Target, a YCII-related domain-containing protein from Actinomycetes: MLSPGSLGSATEEERGSLTPEANAEFLRRWAAWVDSVGDSLVDPGAPLHQKIRLTSTGADRFEDTKVAYAIVEAPSQEQVLQMFAAHPHLGLLTGNSIDVLECPAPPA

Starting binder, a 91-residue minibinder: SDYSYEYVGEAIYDVYDENGNLVARVRVRWARYRDDDYYYDLYLQPVYIRIKGNNVYIFLGFLREDSDGRKARYYYAHRFPLNGEYTIDIR

Here is the predicted structure of the unmutated complex.
């Protein structure tokens, strides 16, 4: 199953206060996570910003706590959760989270 | 409202294998953003690059500072085949 993870941050201000050493350690751990996921990694991810909500009546900017994404593909939800549970984002700042979504295959 | 991205910074990373062979060149460019009453700037720190298998992986950290005084960090990862020249645009 294809499973995006939406990476949530507790506060934007706390992210700005991380030290250079903490940032470098995060990147090393992210590289290790990419390695551990291996061929199951579809997209290591990118930031989410410039958020627009589009409705039938127009478009408006909005903000939420989601700061990045990643996409994996694995045989079961349990394996997907184990992969995202190891993501270094969860240990970067207190209150960080990953919303794990399942994208089922299209009907035949 | 009008908005724009203007690319204002760049870094070029020549990637060498353990034998000293050049195996990739990665150009990273970053933009500033401007809207009528809002803007932000991006600052690259840190960068981590490695070779695994037939790919180069580049991990980028950016600090965003905006006109409201907010600071936030964003992290990017890219995967490219070896033996190429690549450009990453950050905005």
């Amino acid at each position: 199953m294809l499973s995006p993870g939406s990476l949530g941050s507790a506060t934007e201000e706390e992210r700005g206060s991380l030290t250079p050493e903490a940032n470098a350690e995060f990147l090393r751990r992210w590289a290790a996570w990419v390695d551990s996921v291996g061929d199951s990694l579809v997209d290591p991810g990118a930031p989410l910003h410039q958020k627009i909500r589009l409705t039938s009546t127009g478009a408006d900017r909005f903000e939420d706590t989601k700061v990045a994404y990643a996409i994996v593909e694995a045989p079961s939800q349990e394996q997907v959760l184990q992969m995202f549970a190891a993501h270094p984002h969860l240990g970067l700042l207190t209150g960080n989270s990953i919303d794990v979504l399942e994208c089922p295959a299209p009907p035949a | 409202s009008d908005y724009s991205y203007e690319y204002v910074g760049e870094a070029i990373y020549d990637v060498y294998d353990e034998n000293g062979n050049l195996v990739a060149r990665v150009r990273v460019r970053w933009a500033r953003y401007r809207d009528d009453d809002y803007y932000y700037d991006l600052y690259l720190q840190p960068v981590y690059i490695r070779i695994k298998g037939n790919n180069v992986y580049i991990f980028l950290g950016f600090l965003r500072e905006d006109s409201d005084g907010r600071k936030a960090r964003y992290y990017y990862a890219h995967r490219f085949p070896l033996n190429g020249e690549y450009t990453i645009d950050i905005r």

The site centred on a helical stretch of the target running from Pro20 to Asp35. Its nonpolar residues Phe26, Leu27, Trp30, Ala31 and Val34 were flanked by loops carrying Pro44, Pro47 and His49. The binder faced this surface mainly with strands 3, 4 and 5. All structures and outcomes described here were computed, and none was measured in an experiment. Each design was made from, and compared with, the best one so far, called the reference, beginning with the starting binder.

## Design 1: G61A

The binder's Gly61, on strand 4, only grazed target Leu27. In the G61A variant, predicted recognition of the target was better, and it became the reference. Ala61 still made little contact with Leu27. Elsewhere, binder Arg73 gained a hydrogen bond to the backbone of target Gly16, and binder Pro46 left Leu27. Alanine may have steadied the strand, since it is less flexible than glycine.

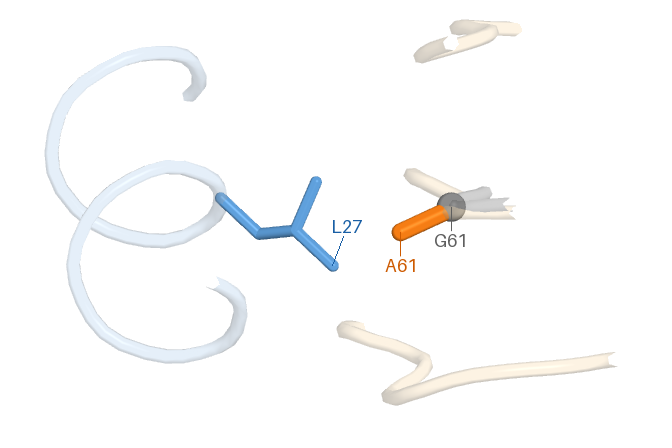
G61A beside target Leu27, with the old side chain in gray, the new one in orange and the target in blue. These views use one predicted model apiece and draw its polar contacts as dashes; a bond that most other predictions lack is treated as absent in the text.

## Design 2: Y76W

On strand 5, binder Tyr76 rested against target Pro47. After Y76W, the binder was predicted to hold the target more loosely than the reference did, so tyrosine stayed. Trp76 reached target Ala46 as well as Pro47, but binder Pro46, Tyr48 and Tyr75 lost contact with target Ala24, Leu27 and Leu92, respectively. The larger ring probably gained its local contact at a cost to the wider fit.

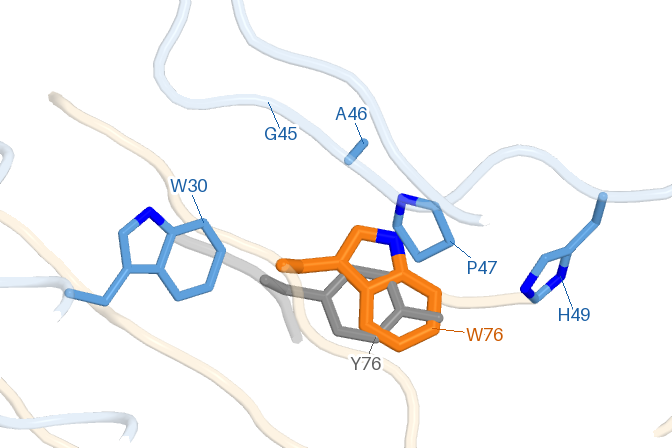
Y76W with target Trp30, Ala46, Pro47 and His49.

## Design 3: Y57W

The Y57W variant enlarged a strand 4 residue that lay against target Val34. It was predicted to be a much stronger binder and became the reference. Trp57 kept Val34 and also reached target Pro44, although the salt bridge between binder Lys52 and target Asp35 was lost. The broad indole ring seemed to span helix and loop in a way tyrosine had not.

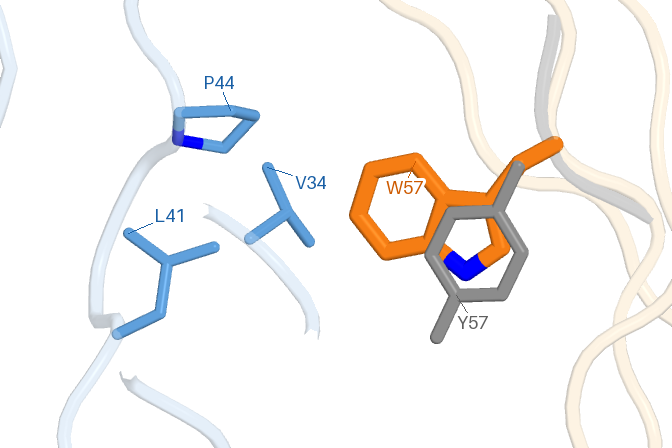
Y57W with target Val34, Leu41 and Pro44.

## Design 4: F59M

Binder Phe59, on strand 4, covered target Leu27, Trp30, Ala31 and Val34. In the F59M variant, the modelled association with the target was far weaker than in the reference, and the mutation was dropped. Met59 retained only Trp30 and Ala31, while binder Tyr75 picked up Leu27. A slender, flexible chain apparently could not cover this nonpolar patch as a flat ring did.

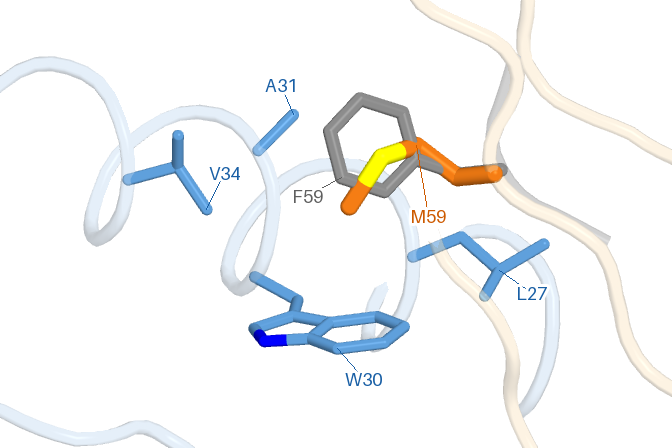
F59M with target Leu27, Trp30, Ala31 and Val34.

## Design 5: Y48S+R64L+A77L

Binder Tyr48, on strand 3, contacted target Leu27, Arg28 and Ala31. Arg64, on strand 4, brushed target Glu12, and Ala77, on strand 5, met target Trp30 and Pro44. Computed affinity following Y48S+R64L+A77L turned out much lower, and the reference stood.

Ser48 scarcely reached Leu27, Leu64 grazed target His49, and Leu77 kept alanine's partners. Among other shifts, binder Trp57 lost Pro44, and binder Arg50 lost its hydrogen bond to the Ala31 backbone. Removal of the ring and crowding near Pro44 were both plausible causes, which this design could not separate.

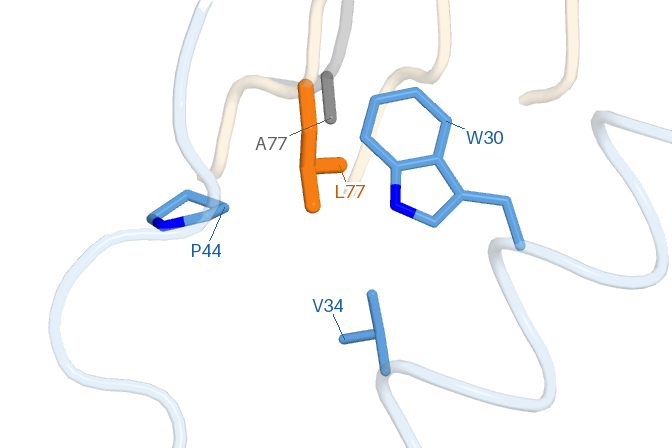
A77L with target Trp30, Val34 and Pro44.

## Design 6: F59L+R70K+A72H

Binder Phe59 sat on the target's nonpolar helical face. On strand 5, Arg70 had no lasting partner and Ala72 touched target Glu12. In the F59L+R70K+A72H variant, predicted recognition was far poorer, so none of the mutations was kept.

Like methionine, Leu59 reached only target Trp30 and Ala31. Lys70 formed a salt bridge with target Glu13, His72 made only glancing contacts, and binder Pro46 came away from the helix. The parallel with F59M pointed to the missing ring, although F59L was not tested alone.

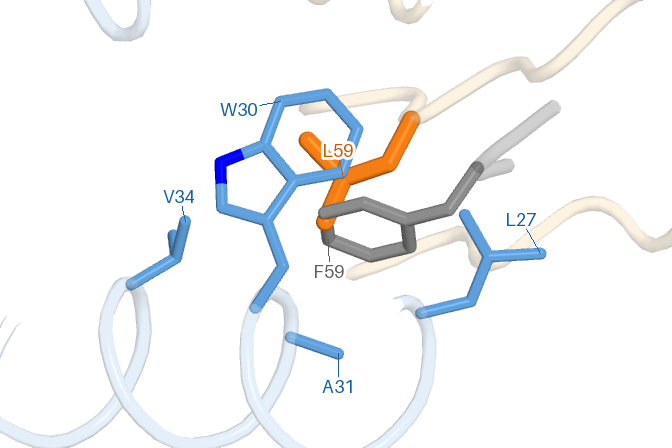
F59L with target Leu27, Trp30, Ala31 and Val34.

## Design 7: A61L

Binder Ala61 lay just within reach of target Asn23 and Leu27. After A61L, the binder was expected to hold on far more loosely than the reference, and alanine was retained. Leu61 pressed against both residues, while binder Tyr75 lost its packing against Asn23. Together with G61A, this suggested that there was room for a methyl group, but that a bulky side chain disturbed its neighbours.

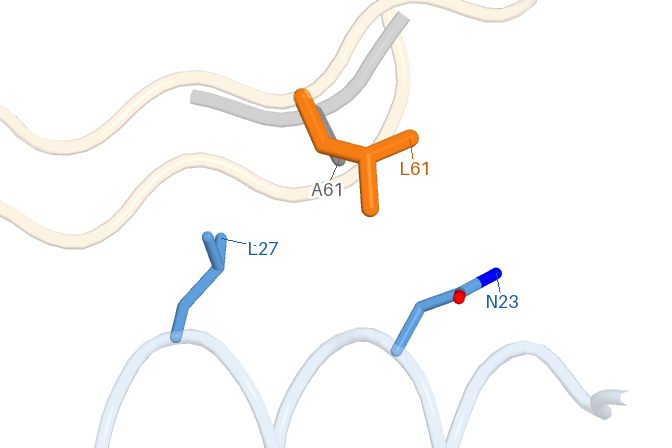
A61L with target Asn23 and Leu27.

## Design 8: Q45K

The Q45K variant put a positive charge on strand 3, where Gln45 had skimmed target Pro20. It was predicted to be neither appreciably stronger nor weaker as a binder, and the reference was unchanged. Lys45 found no stable partner, and binder Pro46 lost Pro20. Contact with that end of the helix seemed to matter little.

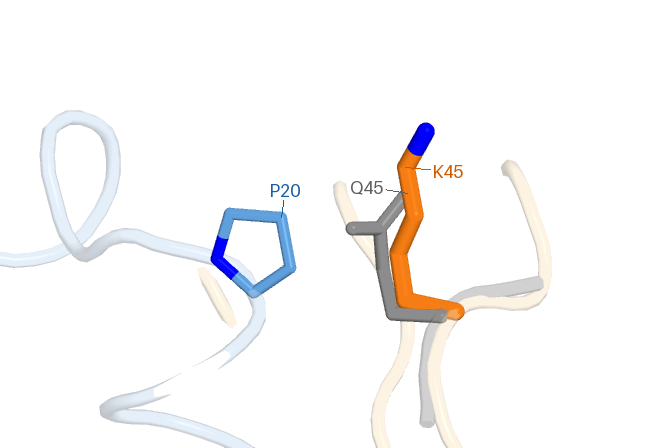
Q45K with target Pro20.

## Design 9: K52I

Binder Lys52, on strand 3, leaned on target Asp35. In the K52I variant, the modelled association was about as strong as in the reference, which kept its lysine. Ile52 touched target Val34 as well as Asp35, but binder Arg50 lost its hydrogen bond to target Ala31, and binder Pro46 left target Pro20. Gains and losses may have cancelled, and a positive charge here appeared dispensable.

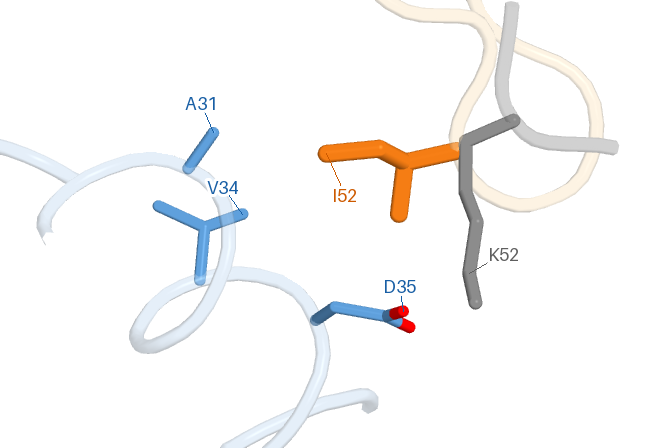
K52I with target Ala31, Val34 and Asp35.

## Design 10: V47Y+R64K+Y74S

Binder Val47, on strand 3, and Arg64 made marginal contact with target Leu27 and Glu12, respectively, while Tyr74, on strand 5, lay on target Pro47. Predicted affinity following V47Y+R64K+Y74S was essentially unchanged, and the mutations were not carried forward. Tyr47 stayed marginal, Lys64 grazed target His49, and Ser74 still met Pro47. These positions looked tolerant, though opposing effects could have been hidden in the combination.

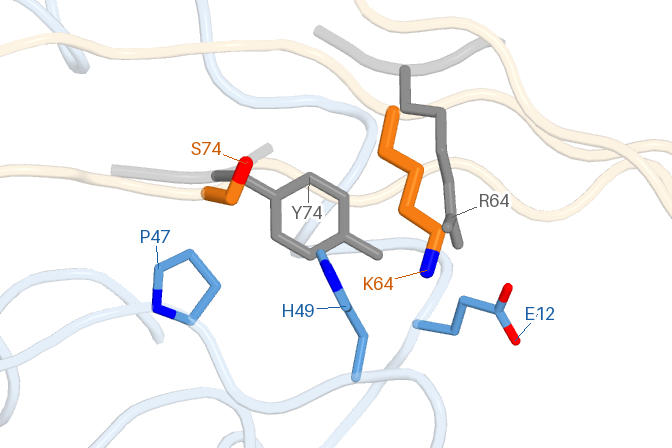
Y74S and R64K with target Glu12, Pro47 and His49.

## Design 11: W57L

Binder Trp57 bridged target Val34 and Pro44. In the W57L variant, computed recognition of the target was much poorer, so tryptophan stayed. Leu57 made no consistent contact, and binder Arg50 lost its hydrogen bond to target Ala31. The return of the salt bridge from binder Lys52 to target Asp35 did not compensate. Position 57 apparently needed reach and a broad surface as well as hydrophobicity.

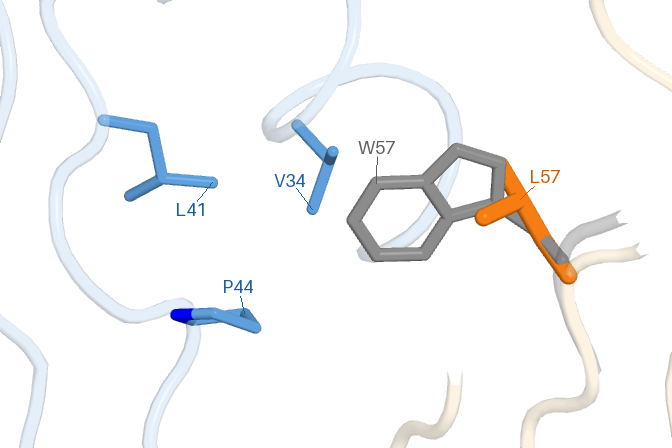
W57L with target Val34, Leu41 and Pro44.

## Design 12: Y48D

Binder Tyr48 spread over target Leu27, Arg28 and Ala31. After Y48D, the binder's predicted hold was far looser than that of the reference, and the mutation was dropped. Asp48 kept only Leu27. Binder Arg50 now rested on Ala31, but lost both its hydrogen bond there and its salt bridge with target Asp35. A short, charged side chain probably suited this largely nonpolar surface poorly, even with Arg28 nearby.

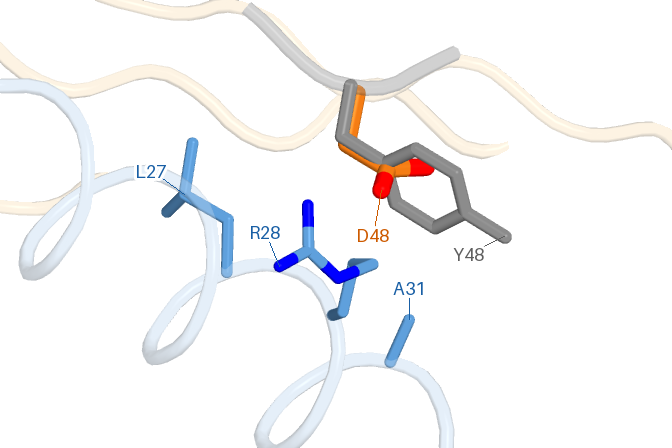
Y48D with target Leu27, Arg28 and Ala31.

## Design 13: P46A+Y75F+Y76F

Binder Pro46, on strand 3, touched target Pro20, Asn23 and Ala24. On strand 5, Tyr75 hydrogen-bonded to Asn23 and nestled among target Phe26, Trp30 and Leu92, while Tyr76 met target Pro47. The P46A+Y75F+Y76F variant was predicted to be the stronger binder and became the reference.

Ala46 kept Asn23 and Ala24, and Phe76 kept Pro47. Phe75 exchanged Asn23 for target Leu27, leaving it with wholly nonpolar partners. Binder Ala61 settled against Asn23 and Leu27, and binder Tyr74 gained a hydrogen bond to target His49. Removing the hydroxyl at 75, or a proline from a strand, may have improved the fit, but this design alone could not assign the credit.

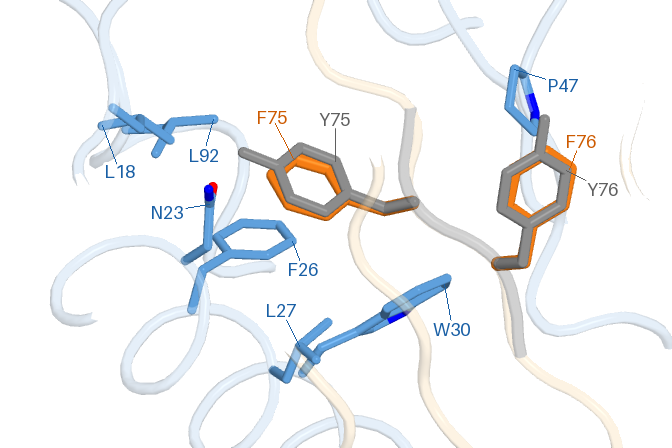
Y75F and Y76F with target Asn23, Phe26, Leu27, Trp30, Pro47 and Leu92.

## Design 14: R73Y

Binder Arg73, on strand 5, hydrogen-bonded to the backbone of target Arg15 and lay along that residue and Leu18. In the R73Y variant, the computed association was far weaker than in the reference, so arginine stayed. The variant could not be placed reliably on the target, leaving its contacts unknown. A rigid ring may have been unable to reproduce arginine's long reach to the backbone.

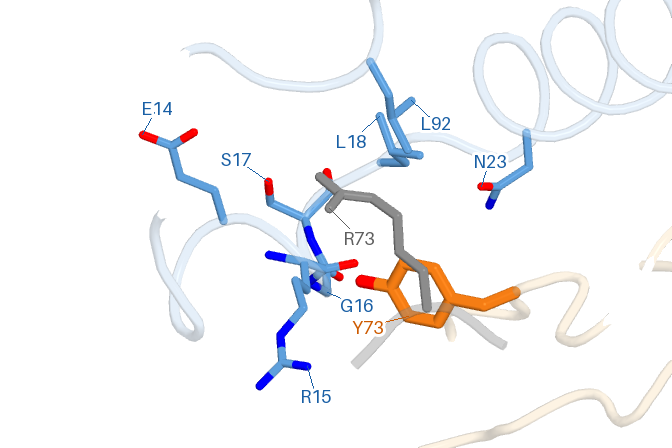
R73Y laid onto the reference's pose, with target Arg15, Gly16, Leu18 and Asn23.

## Design 15: F75Y

Binder Phe75 sat among target Phe26, Leu27, Trp30 and Leu92. Predicted affinity following F75Y turned out much lower, and phenylalanine was kept. No dependable binding geometry emerged. This reversal isolated the hydroxyl, which may have been costly to bury among nonpolar residues. Earlier references had accommodated Tyr75, however, so the size of the penalty probably depended on having Ala46 and Phe76 in the binder.

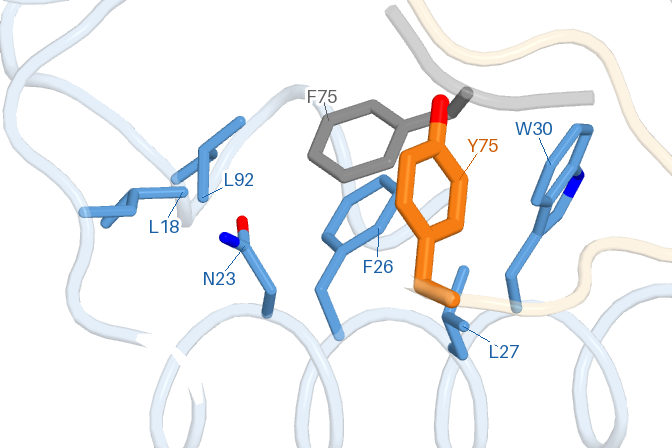
F75Y laid onto the reference's pose, with target Asn23, Phe26, Leu27, Trp30 and Leu92.

## Design 16: R79M

Binder Arg79, on strand 5, had no persistent contact with the target. In the R79M variant, predicted recognition was far poorer, and the reference stood. The variant's placement was uncertain, and direct contacts did not explain the loss. An effect on the binder's fold or overall charge was possible.

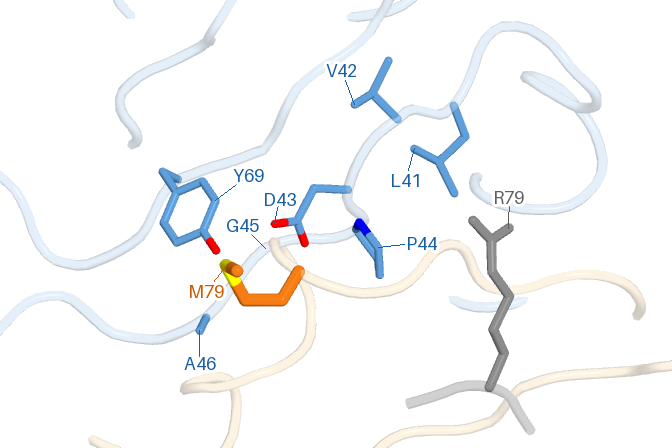
R79M laid onto the reference's pose, with target Leu41, Asp43, Pro44 and Tyr69.

## Design 17: F75W

The F75W variant enlarged the binder ring lodged among target Phe26, Leu27, Trp30 and Leu92. It was predicted to be a much weaker binder and was not kept. Again there was no trustworthy model of the complex. Taken with F75Y, the result suggested a snug pocket with little allowance for extra bulk or polarity in this reference.

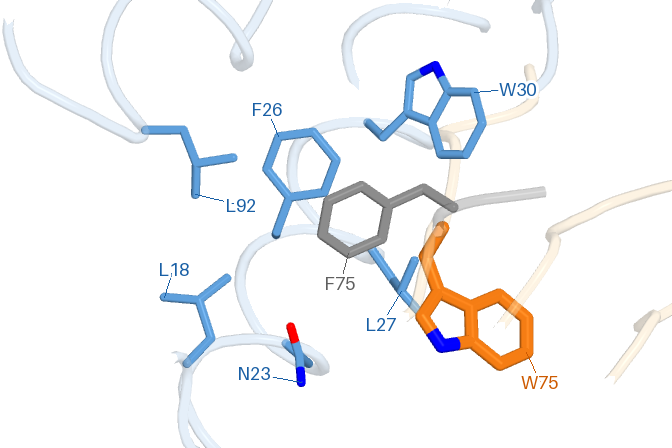
F75W laid onto the reference's pose, with target Phe26, Leu27, Trp30 and Leu92.

## The resulting binder

The best overall was design 13, which carried P46A+Y57W+G61A+Y75F+Y76F relative to the start. It was predicted to bind far better than the starting binder, and its interface was modelled with confidence.

Its sequence: SDYSYEYVGEAIYDVYDENGNLVARVRVRWARYRDDDYYYDLYLQAVYIRIKGNNVWIFLAFLREDSDGRKARYFFAHRFPLNGEYTIDIR

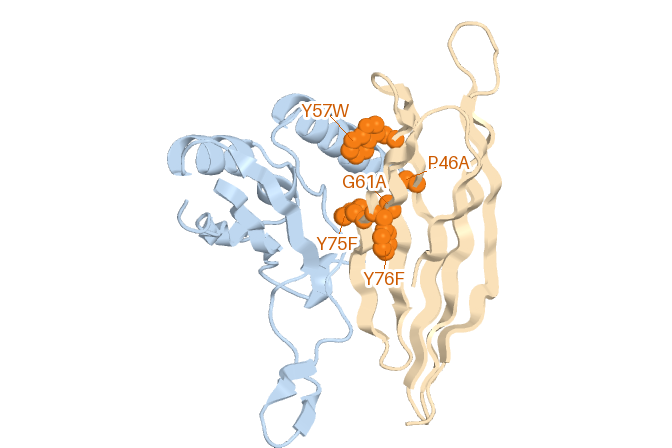
The whole final complex, with the target in pale blue, the binder in pale orange and the side chains that differ from the start as orange spheres.

The predictions favored a binder that laid aromatic rings across the target's nonpolar helical face. Tyr48 covered target Leu27, Arg28 and Ala31, and Phe59 covered target Leu27, Trp30, Ala31 and Val34. Trp57 linked Val34 to target Pro44, while Phe75 fitted the pocket that included target Phe26 and Leu92. Between the rings, alanine did best of the residues tried at binder position 61. Alanine also served at 46 and 77, though neither position was tested alone. At the edges, binder Arg50 and Arg73 hydrogen-bonded to the target backbone, and Arg79 was worth keeping for reasons that remained unclear.

The predictions disfavored replacing the binder's rings at 48, 57 or 59 with smaller, nonaromatic side chains. They also went against leucine at 61, tyrosine at 73, tryptophan at 76 and, in the final binder, tyrosine or tryptophan at 75. Binder positions 45, 47, 52, 64 and 74 appeared the most open to variation. Added bulk was favored where it bridged to more of the target while leaving the neighbouring packing intact.